Side-chain swaps in a minibinder against flavin reductase

This site on flavin reductase posed a problem of mixed chemistry. One part was a loop that set arginine, leucine and proline close to serine and glycine, while another was a stretch of strands bearing valines, tyrosines and small hydroxyl groups. A helical minibinder of 64 residues had to cover the nonpolar surfaces without leaving polar groups buried and unpaired. All structures and outcomes here were computed rather than measured, and real binding may differ.

Target sequence: MQHDTTGDPDLREAFLEGMSRSAASVSVVTTDGPAGRGGVTVSAMTSISVEGARPTMLTCLNASSSALPLVLENKCFCINVLRTGQTEIADVFSSRLPAPGGDKFNAVKTQTMATGAPRLTDALVSFDCRLISAERIGTHHICIGEVAAVITEHEGAPLLYGLRKYLRPEAH

Starting binder sequence: SMLERQRAFAKDFGKDEKLRERTRKDHPNLYKLILKYKDNPDDLTEEILDEFLREVDYQSFGYG

Predicted complex (target, then binder):
Amino acid sequence: MQHDTTGDPDLREAFLEGMSRSAASVSVVTTDGPAGRGGVTVSAMTSISVEGARPTMLTCLNASSSALPLVLENKCFCINVLRTGQTEIADVFSSRLPAPGGDKFNAVKTQTMATGAPRLTDALVSFDCRLISAERIGTHHICIGEVAAVITEHEGAPLLYGLRKYLRPEAH
Amino acid sequence: SMLERQRAFAKDFGKDEKLRERTRKDHPNLYKLILKYKDNPDDLTEEILDEFLREVDYQSFGYG
Repeated sequence: MQHDTTGDPDLREAFLEGMSRSAASVSVVTTDGPAGRGGVTVSAMTSISVEGARPTMLTCLNASSSALPLVLENKCFCINVLRTGQTEIADVFSSRLPAPGGDKFNAVKTQTMATGAPRLTDALVSFDCRLISAERIGTHHICIGEVAAVITEHEGAPLLYGLRKYLRPEAH
Repeated sequence: SMLERQRAFAKDFGKDEKLRERTRKDHPNLYKLILKYKDNPDDLTEEILDEFLREVDYQSFGYG
């Protein structure tokens, strides 16, 4: 565009550009139960609180994801933090790559957690959650969970997403 | 490459009813894309694939 070069991008574009500079760990959110098994790649997850009886976490799921209605009905989800070597798994669960045989879970090994949600056995960390609440805000639902179990691998580094790329951490 | 894998998937999609059923259920956005190109996979270009990937990245990462 040949406008005066002092023009600013609109707020949406500025927001997306700003968020592209923020690196986050890449996780796969998984669920199983009466509605069936599903999963989706996310970067929007964080701890909320560790005080009291049980820790709480959240993840944001796009309303168009096939996993969201399953989480809502199953009332459980597992947050699986991926390792640097698991970019293909991230691509399958985000639909960037086709799933083997059309089933995302053909790409992974799983283990049923206390809530009934499956963990990805090769993930760096799996947070097994009972759904406390889900609130829709725009295109996404904020899914808040009470952590029922955690499995942590003692080796490996988390897969990151930022600068519109998968990244690996480097210690200083 | 991602394009080569998607074109190969389109060929398999055309031959395999179980793959089509599973894809429609688990990957509805991918299903819609591949349905358009199942008979002519080479018509799936890098530009078309880039637009598709931008949409699915938004859904997962929220930040295109």

Each trial altered the parent sequence, meaning the best design up to that point. Swaps always refer to the binder and were carried forward only where stated.

In the first trial, L53->A was expected to weaken binding. The leucine, in the binder's fourth helix, had rested against target R96, and the alanine variant could not be placed with confidence. A methyl group was probably too short to support the arginine.

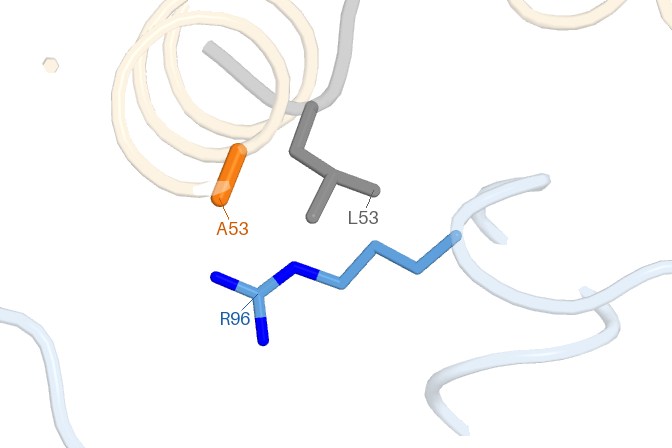
L53->A beside target R96, with the old side chain in gray, the new one in orange and the target in blue. Here and below, any dashes link polar atoms that lie close in one sampled model; the discussion ignores those that don't recur across predictions.

L30->T likely made a far better binder than the parent sequence and was carried forward. In the third helix, leucine had lain against target P98, whereas threonine only grazed target S95. Binder P28 gained contact with target S66, while binder H27 lost its hold on target S95 and binder G64 its hydrogen bond to target R164. A smaller, more polar residue may have let this region settle differently, though the contacts did not explain so large a gain.

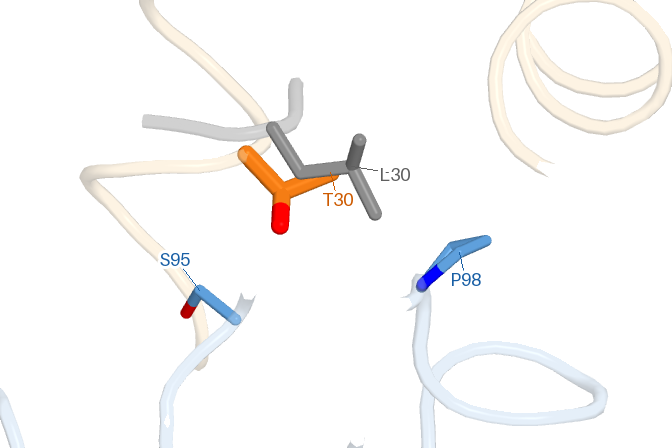
L30->T with target S95 and P98.

With D26->E and F61->Q together, the complex was predicted to form far less readily, and no reliable arrangement emerged. The backbone of binder D26, in the second helix, had hydrogen-bonded to target S66. Binder F61, in the fourth, had nestled among target V26, T41, S43, Y161 and Y166. Losing that ring was a plausible cause, but the trial did not separate the swaps.

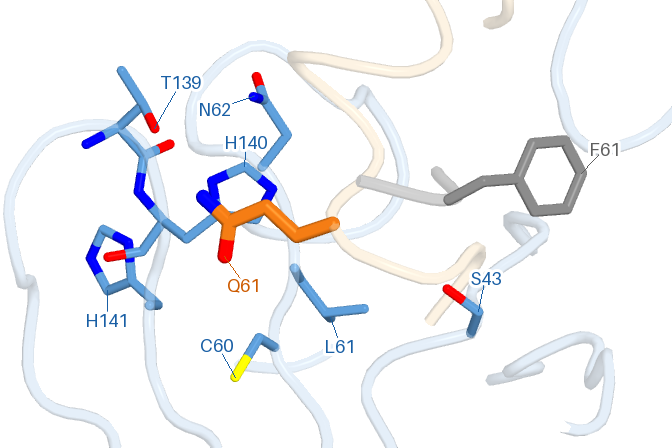
F61->Q laid onto the earlier design's pose, with target S43, N62, T139 and H140 among the residues drawn.

The variant with D26->Q and L53->E had a much looser modelled grip. The glutamine kept the bond to target S66 and reached target D103 and K104, while the glutamate formed a salt bridge with target R96. However, binder M2 parted from target R96 and binder F61 from target Y166. The new polar contacts apparently could not replace the lost packing.

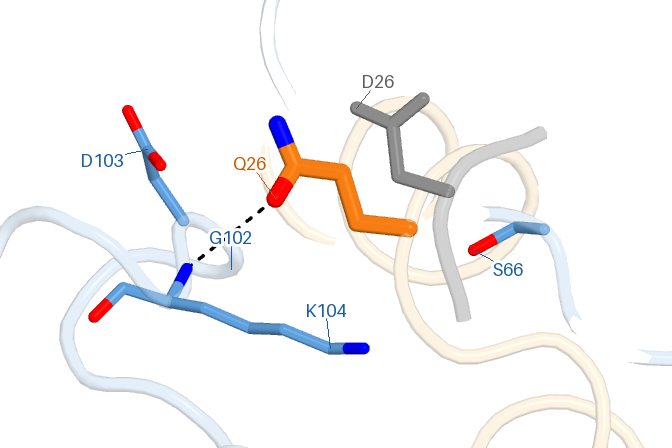
D26->Q with target S66, G102, D103 and K104.

Under D26->N and F52->Y, predicted affinity rose, and both swaps were kept. The asparagine only brushed target S66, G102 and K104. In the fourth helix, tyrosine hydrogen-bonded to the backbone of target S95, a residue phenylalanine had simply leaned on, and binder T30 now met target P98. Either the added hydroxyl or the removal of negative charge near target D103 could have helped.

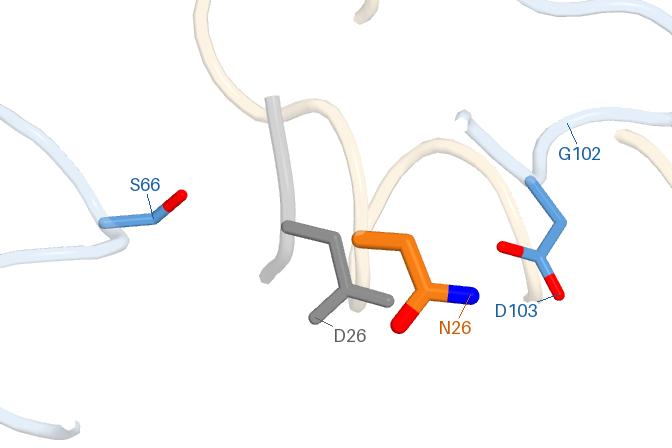
D26->N with target S66, G102 and D103.

L53->F was predicted to reduce affinity sharply relative to the new parent sequence. Leucine had fitted against target R96, but phenylalanine left the binder's placement uncertain. Since alanine had also fared poorly, the position seemed to depend on leucine's size and shape as well as its nonpolar character.

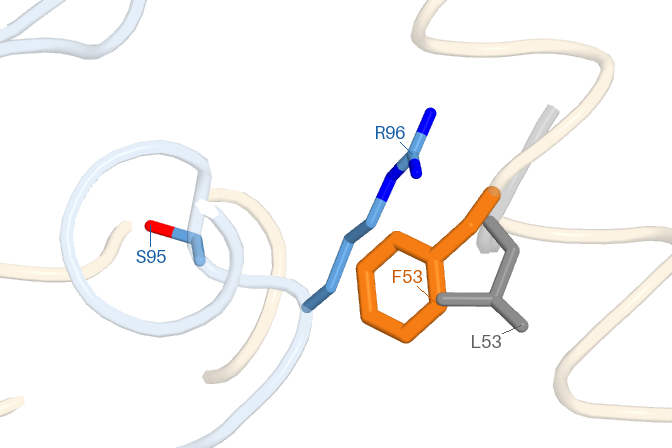
L53->F with target S95 and R96.

D57->M was expected to weaken binding. Methionine, in the fourth helix, still touched target R96 and reached target Y161, but gave up aspartate's salt bridge to the arginine. Binder Y58 also lost target T139 and H140. The charge pair was probably worth more than the added nonpolar contact.

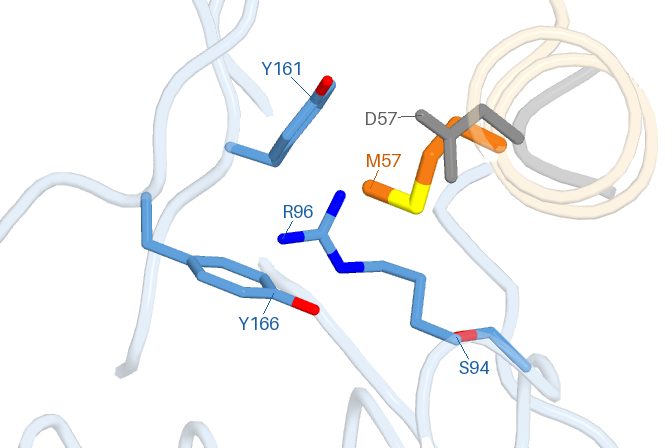
D57->M with target S94, R96, Y161 and Y166.

R22->L with L53->D likely gave a far poorer binder, for which no trustworthy complex was obtained. Binder R22, in the second helix, had hydrogen-bonded to the backbone of target G101 and lain against target G102. Leucine's side chain could not make that bond, and aspartate offered target R96 little nonpolar surface, so either swap might have been responsible.

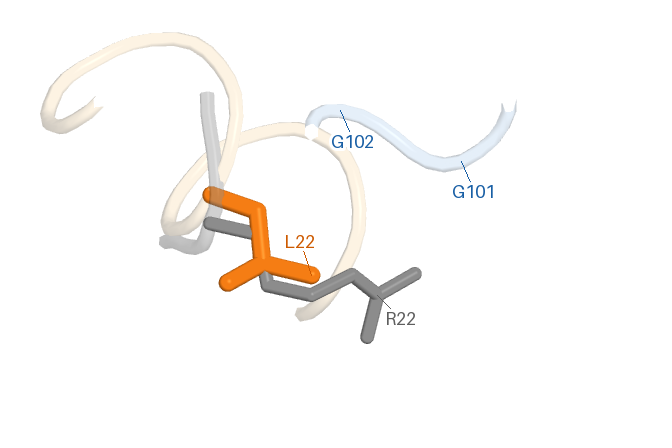
R22->L with target G101 and G102.

Upon S60->L, the modelled complex formed less readily. This fourth-helix position kept contact with target T41 and a backbone hydrogen bond to target S43, but lost serine's bond to the T41 backbone. Binder V56, D57 and Y58 also shed contacts, suggesting that a small hydroxyl suited a spot where bulk disturbed the helix's fit.

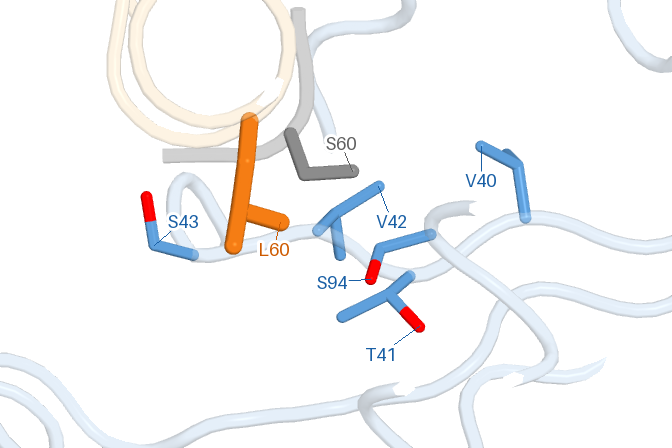
S60->L with target V40, T41, V42, S43 and S94.

The Q6->I variant's predicted grip was far looser than before. Isoleucine, in the first helix, preserved contact with target P98 but could not reproduce glutamine's hydrogen bond to the backbone of target R96. With no other contact changing, that bond appeared to be an important anchor.

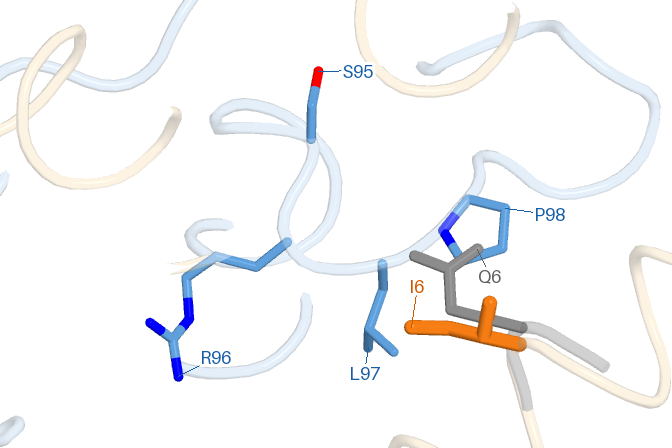
Q6->I with target S95, R96, L97 and P98.

Under F9->Y and L53->E, computed affinity fell steeply, and the binding geometry was unresolved. Binder F9, in the first helix, had covered target P98, as binder L53 had covered target R96. Earlier losses cast suspicion on the glutamate, but the effect of tyrosine alone remained unknown.

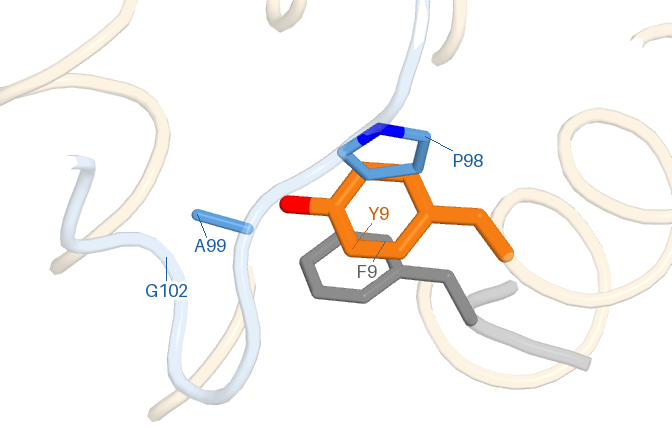
F9->Y with target P98, A99 and G102.

Q6->E with F61->Y was predicted to reduce affinity greatly, and the variant could not be positioned reliably. Glutamate lacked the amide that had presumably donated a hydrogen bond to the backbone of target R96, and tyrosine added a hydroxyl to a ring already surrounded by target residues. Either could have spoiled the fit.

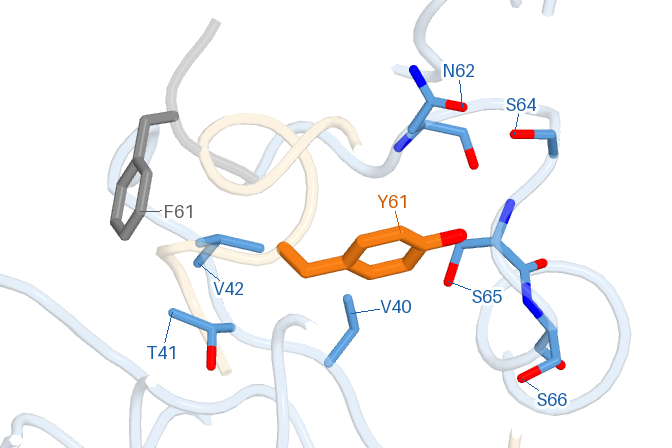
F61->Y laid onto the earlier design's pose, with target T41, V42, N62 and S64 among the residues drawn.

N26->Q was expected to leave binding about as it was, so asparagine stayed. Light contacts gave way to a backbone hydrogen bond with target S66, while binder T30 slipped off target P98. This tolerance of glutamine pointed to L53->E as the costlier partner of the earlier D26->Q swap, although the parent sequence had since changed.

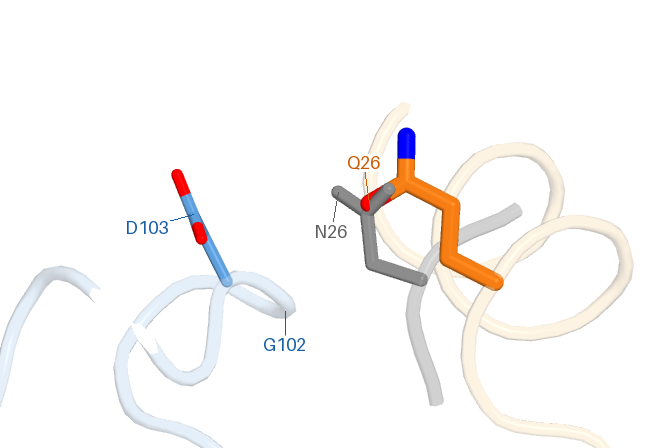
N26->Q with target G102 and D103.

F61->L likely made a poorer binder than the parent sequence. Leucine retained target V26, T41, Y161 and Y166 and the backbone hydrogen bond to target S43, but no longer pressed against that serine. The broader aromatic ring probably filled this space more completely.

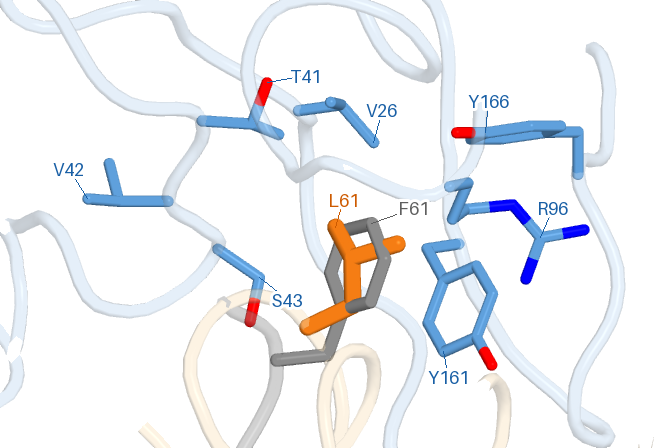
F61->L among target residues including V26, T41, S43, Y161 and Y166.

After T23->N, the complex was predicted to form far less readily. Both side chains, in the second helix, only skimmed target G102, and the contact that disappeared lay elsewhere, between binder F61 and target Y166. The local contacts did not explain the drop, though asparagine may have unsettled the binder's own fold.

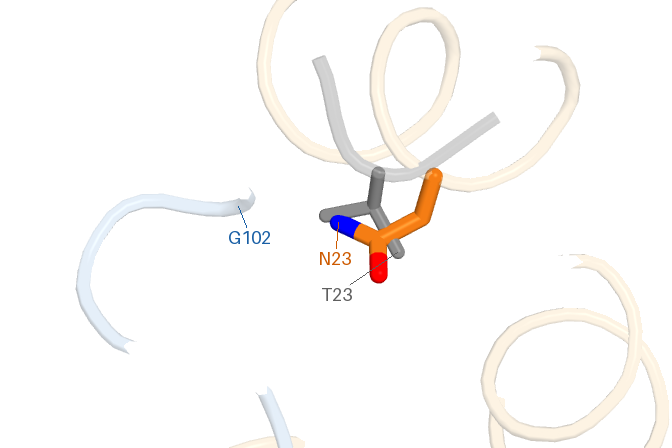
T23->N with target G102.

The variant carrying L19->Q and Y63->F had a much looser computed grip. Glutamine, in the second helix, touched target G101 just as leucine had. In the binder's tail, phenylalanine kept target L16 and M19 and gained F15, but lost target S20, Y161 and R164. The cost could have come from the missing hydroxyl, the more polar helix residue or both.

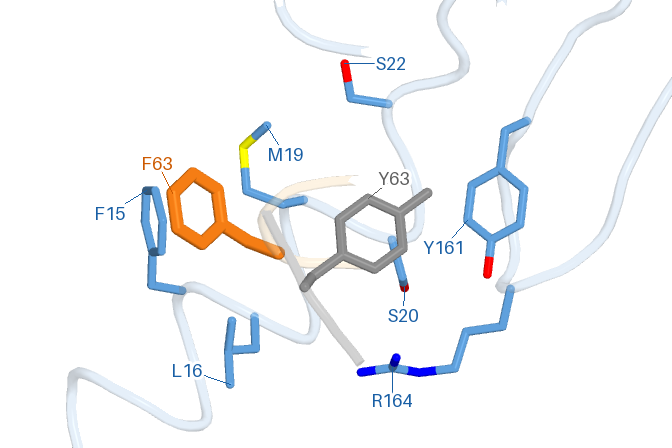
Y63->F among target residues including F15, L16, M19, S20, Y161 and R164.

Under H27->D, predicted affinity moved upward, and the swap joined the parent sequence. In the loop after the second helix, histidine had hydrogen-bonded to the backbone of target V92. Aspartate instead bonded to target S95 and the backbone of target A99, while staying against A99 and K104. Binder N26 also gained a bond to the backbone of target G102. A compact carboxylate plausibly suited these hydrogen-bond donors and the nearby lysine.

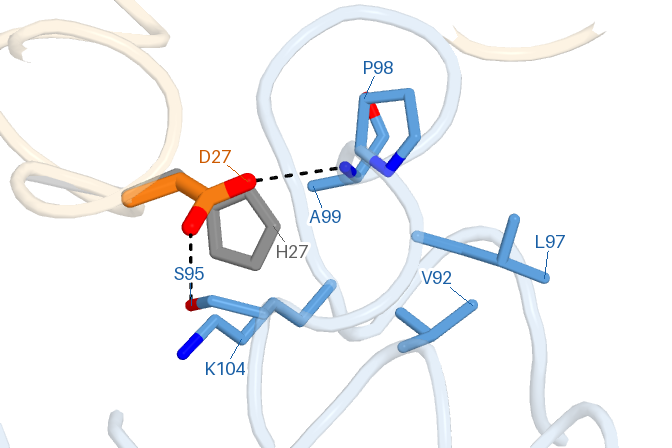
H27->D among target residues including V92, S95, A99 and K104.

Y58->R was predicted to roughly preserve affinity and was not adopted. The fourth-helix tyrosine had contacted target L16, T139 and H140 and hydrogen-bonded to T139, whereas arginine scarcely reached H140. Binder Q59 also lost its backbone bond to that histidine. These contacts seemed to contribute little, or their loss was somehow offset.

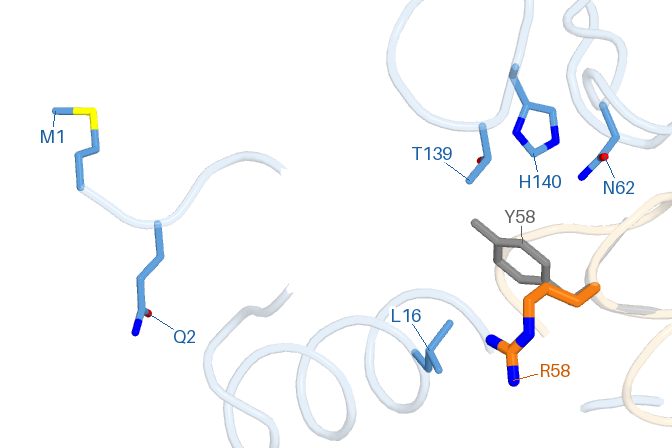
Y58->R among target residues including L16, N62, T139 and H140.

R5->E was expected to leave binding essentially unchanged, and arginine was retained. Glutamate, in the first helix, kept contact with target L97 but lost the salt bridge to target E88, suggesting that this charge pair was dispensable.

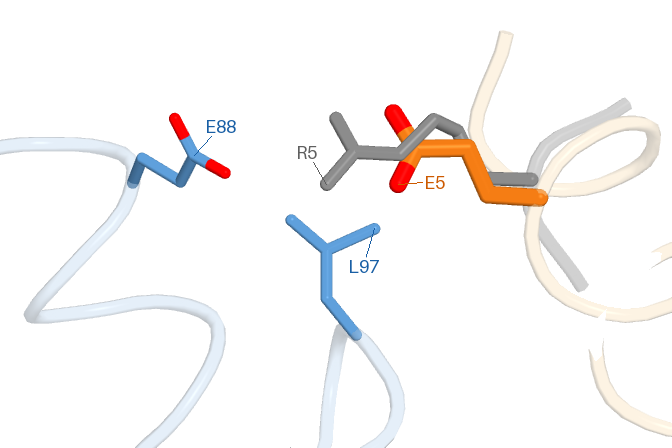
R5->E with target E88 and L97.

The best design overall carried L30->T, D26->N, F52->Y and H27->D. It was predicted to bind far better than the starting sequence, and its interface was modelled with confidence.

Final binder sequence: SMLERQRAFAKDFGKDEKLRERTRKNDPNTYKLILKYKDNPDDLTEEILDEYLREVDYQSFGYG

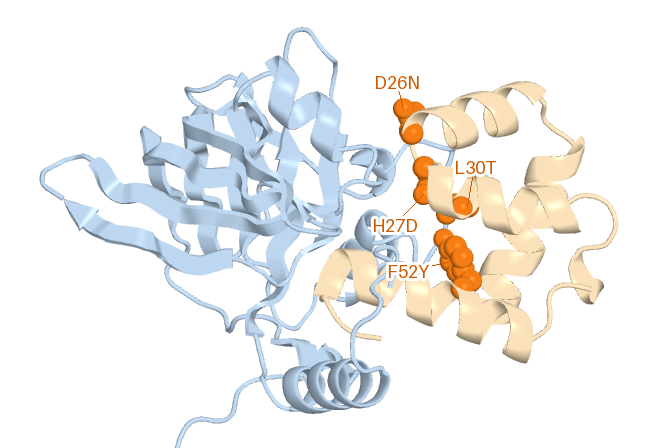
The whole final complex, with the target in pale blue, the binder in pale orange and the side chains that differ from the start as orange spheres.

Taken together, the predictions favored a binder that held the target loop from S95 to K104 through both packing and hydrogen bonds. Target R96 was best served by leucine at binder position 53, a carboxylate at 57 and glutamine at 6 to engage its backbone. Along the same loop, the binder did better with a small polar threonine at 30 and aspartate at 27, while asparagine at 26 and tyrosine at 52 were supported as a pair. Against the target's strands, the preferred residues were a small hydroxyl-bearing serine at binder position 60 and phenylalanine at 61.

The predictions left room for glutamate at binder position 5, glutamine at 26 and arginine at 58. They argued against resizing binder L53, putting nonpolar residues at 6, 57 or 60, trading the ring at 61 for leucine, or placing asparagine at 23. An acidic residue at 53 also looked worth avoiding, although it was tried only alongside other swaps, as were the changes to binder F9, L19, R22 and Y63.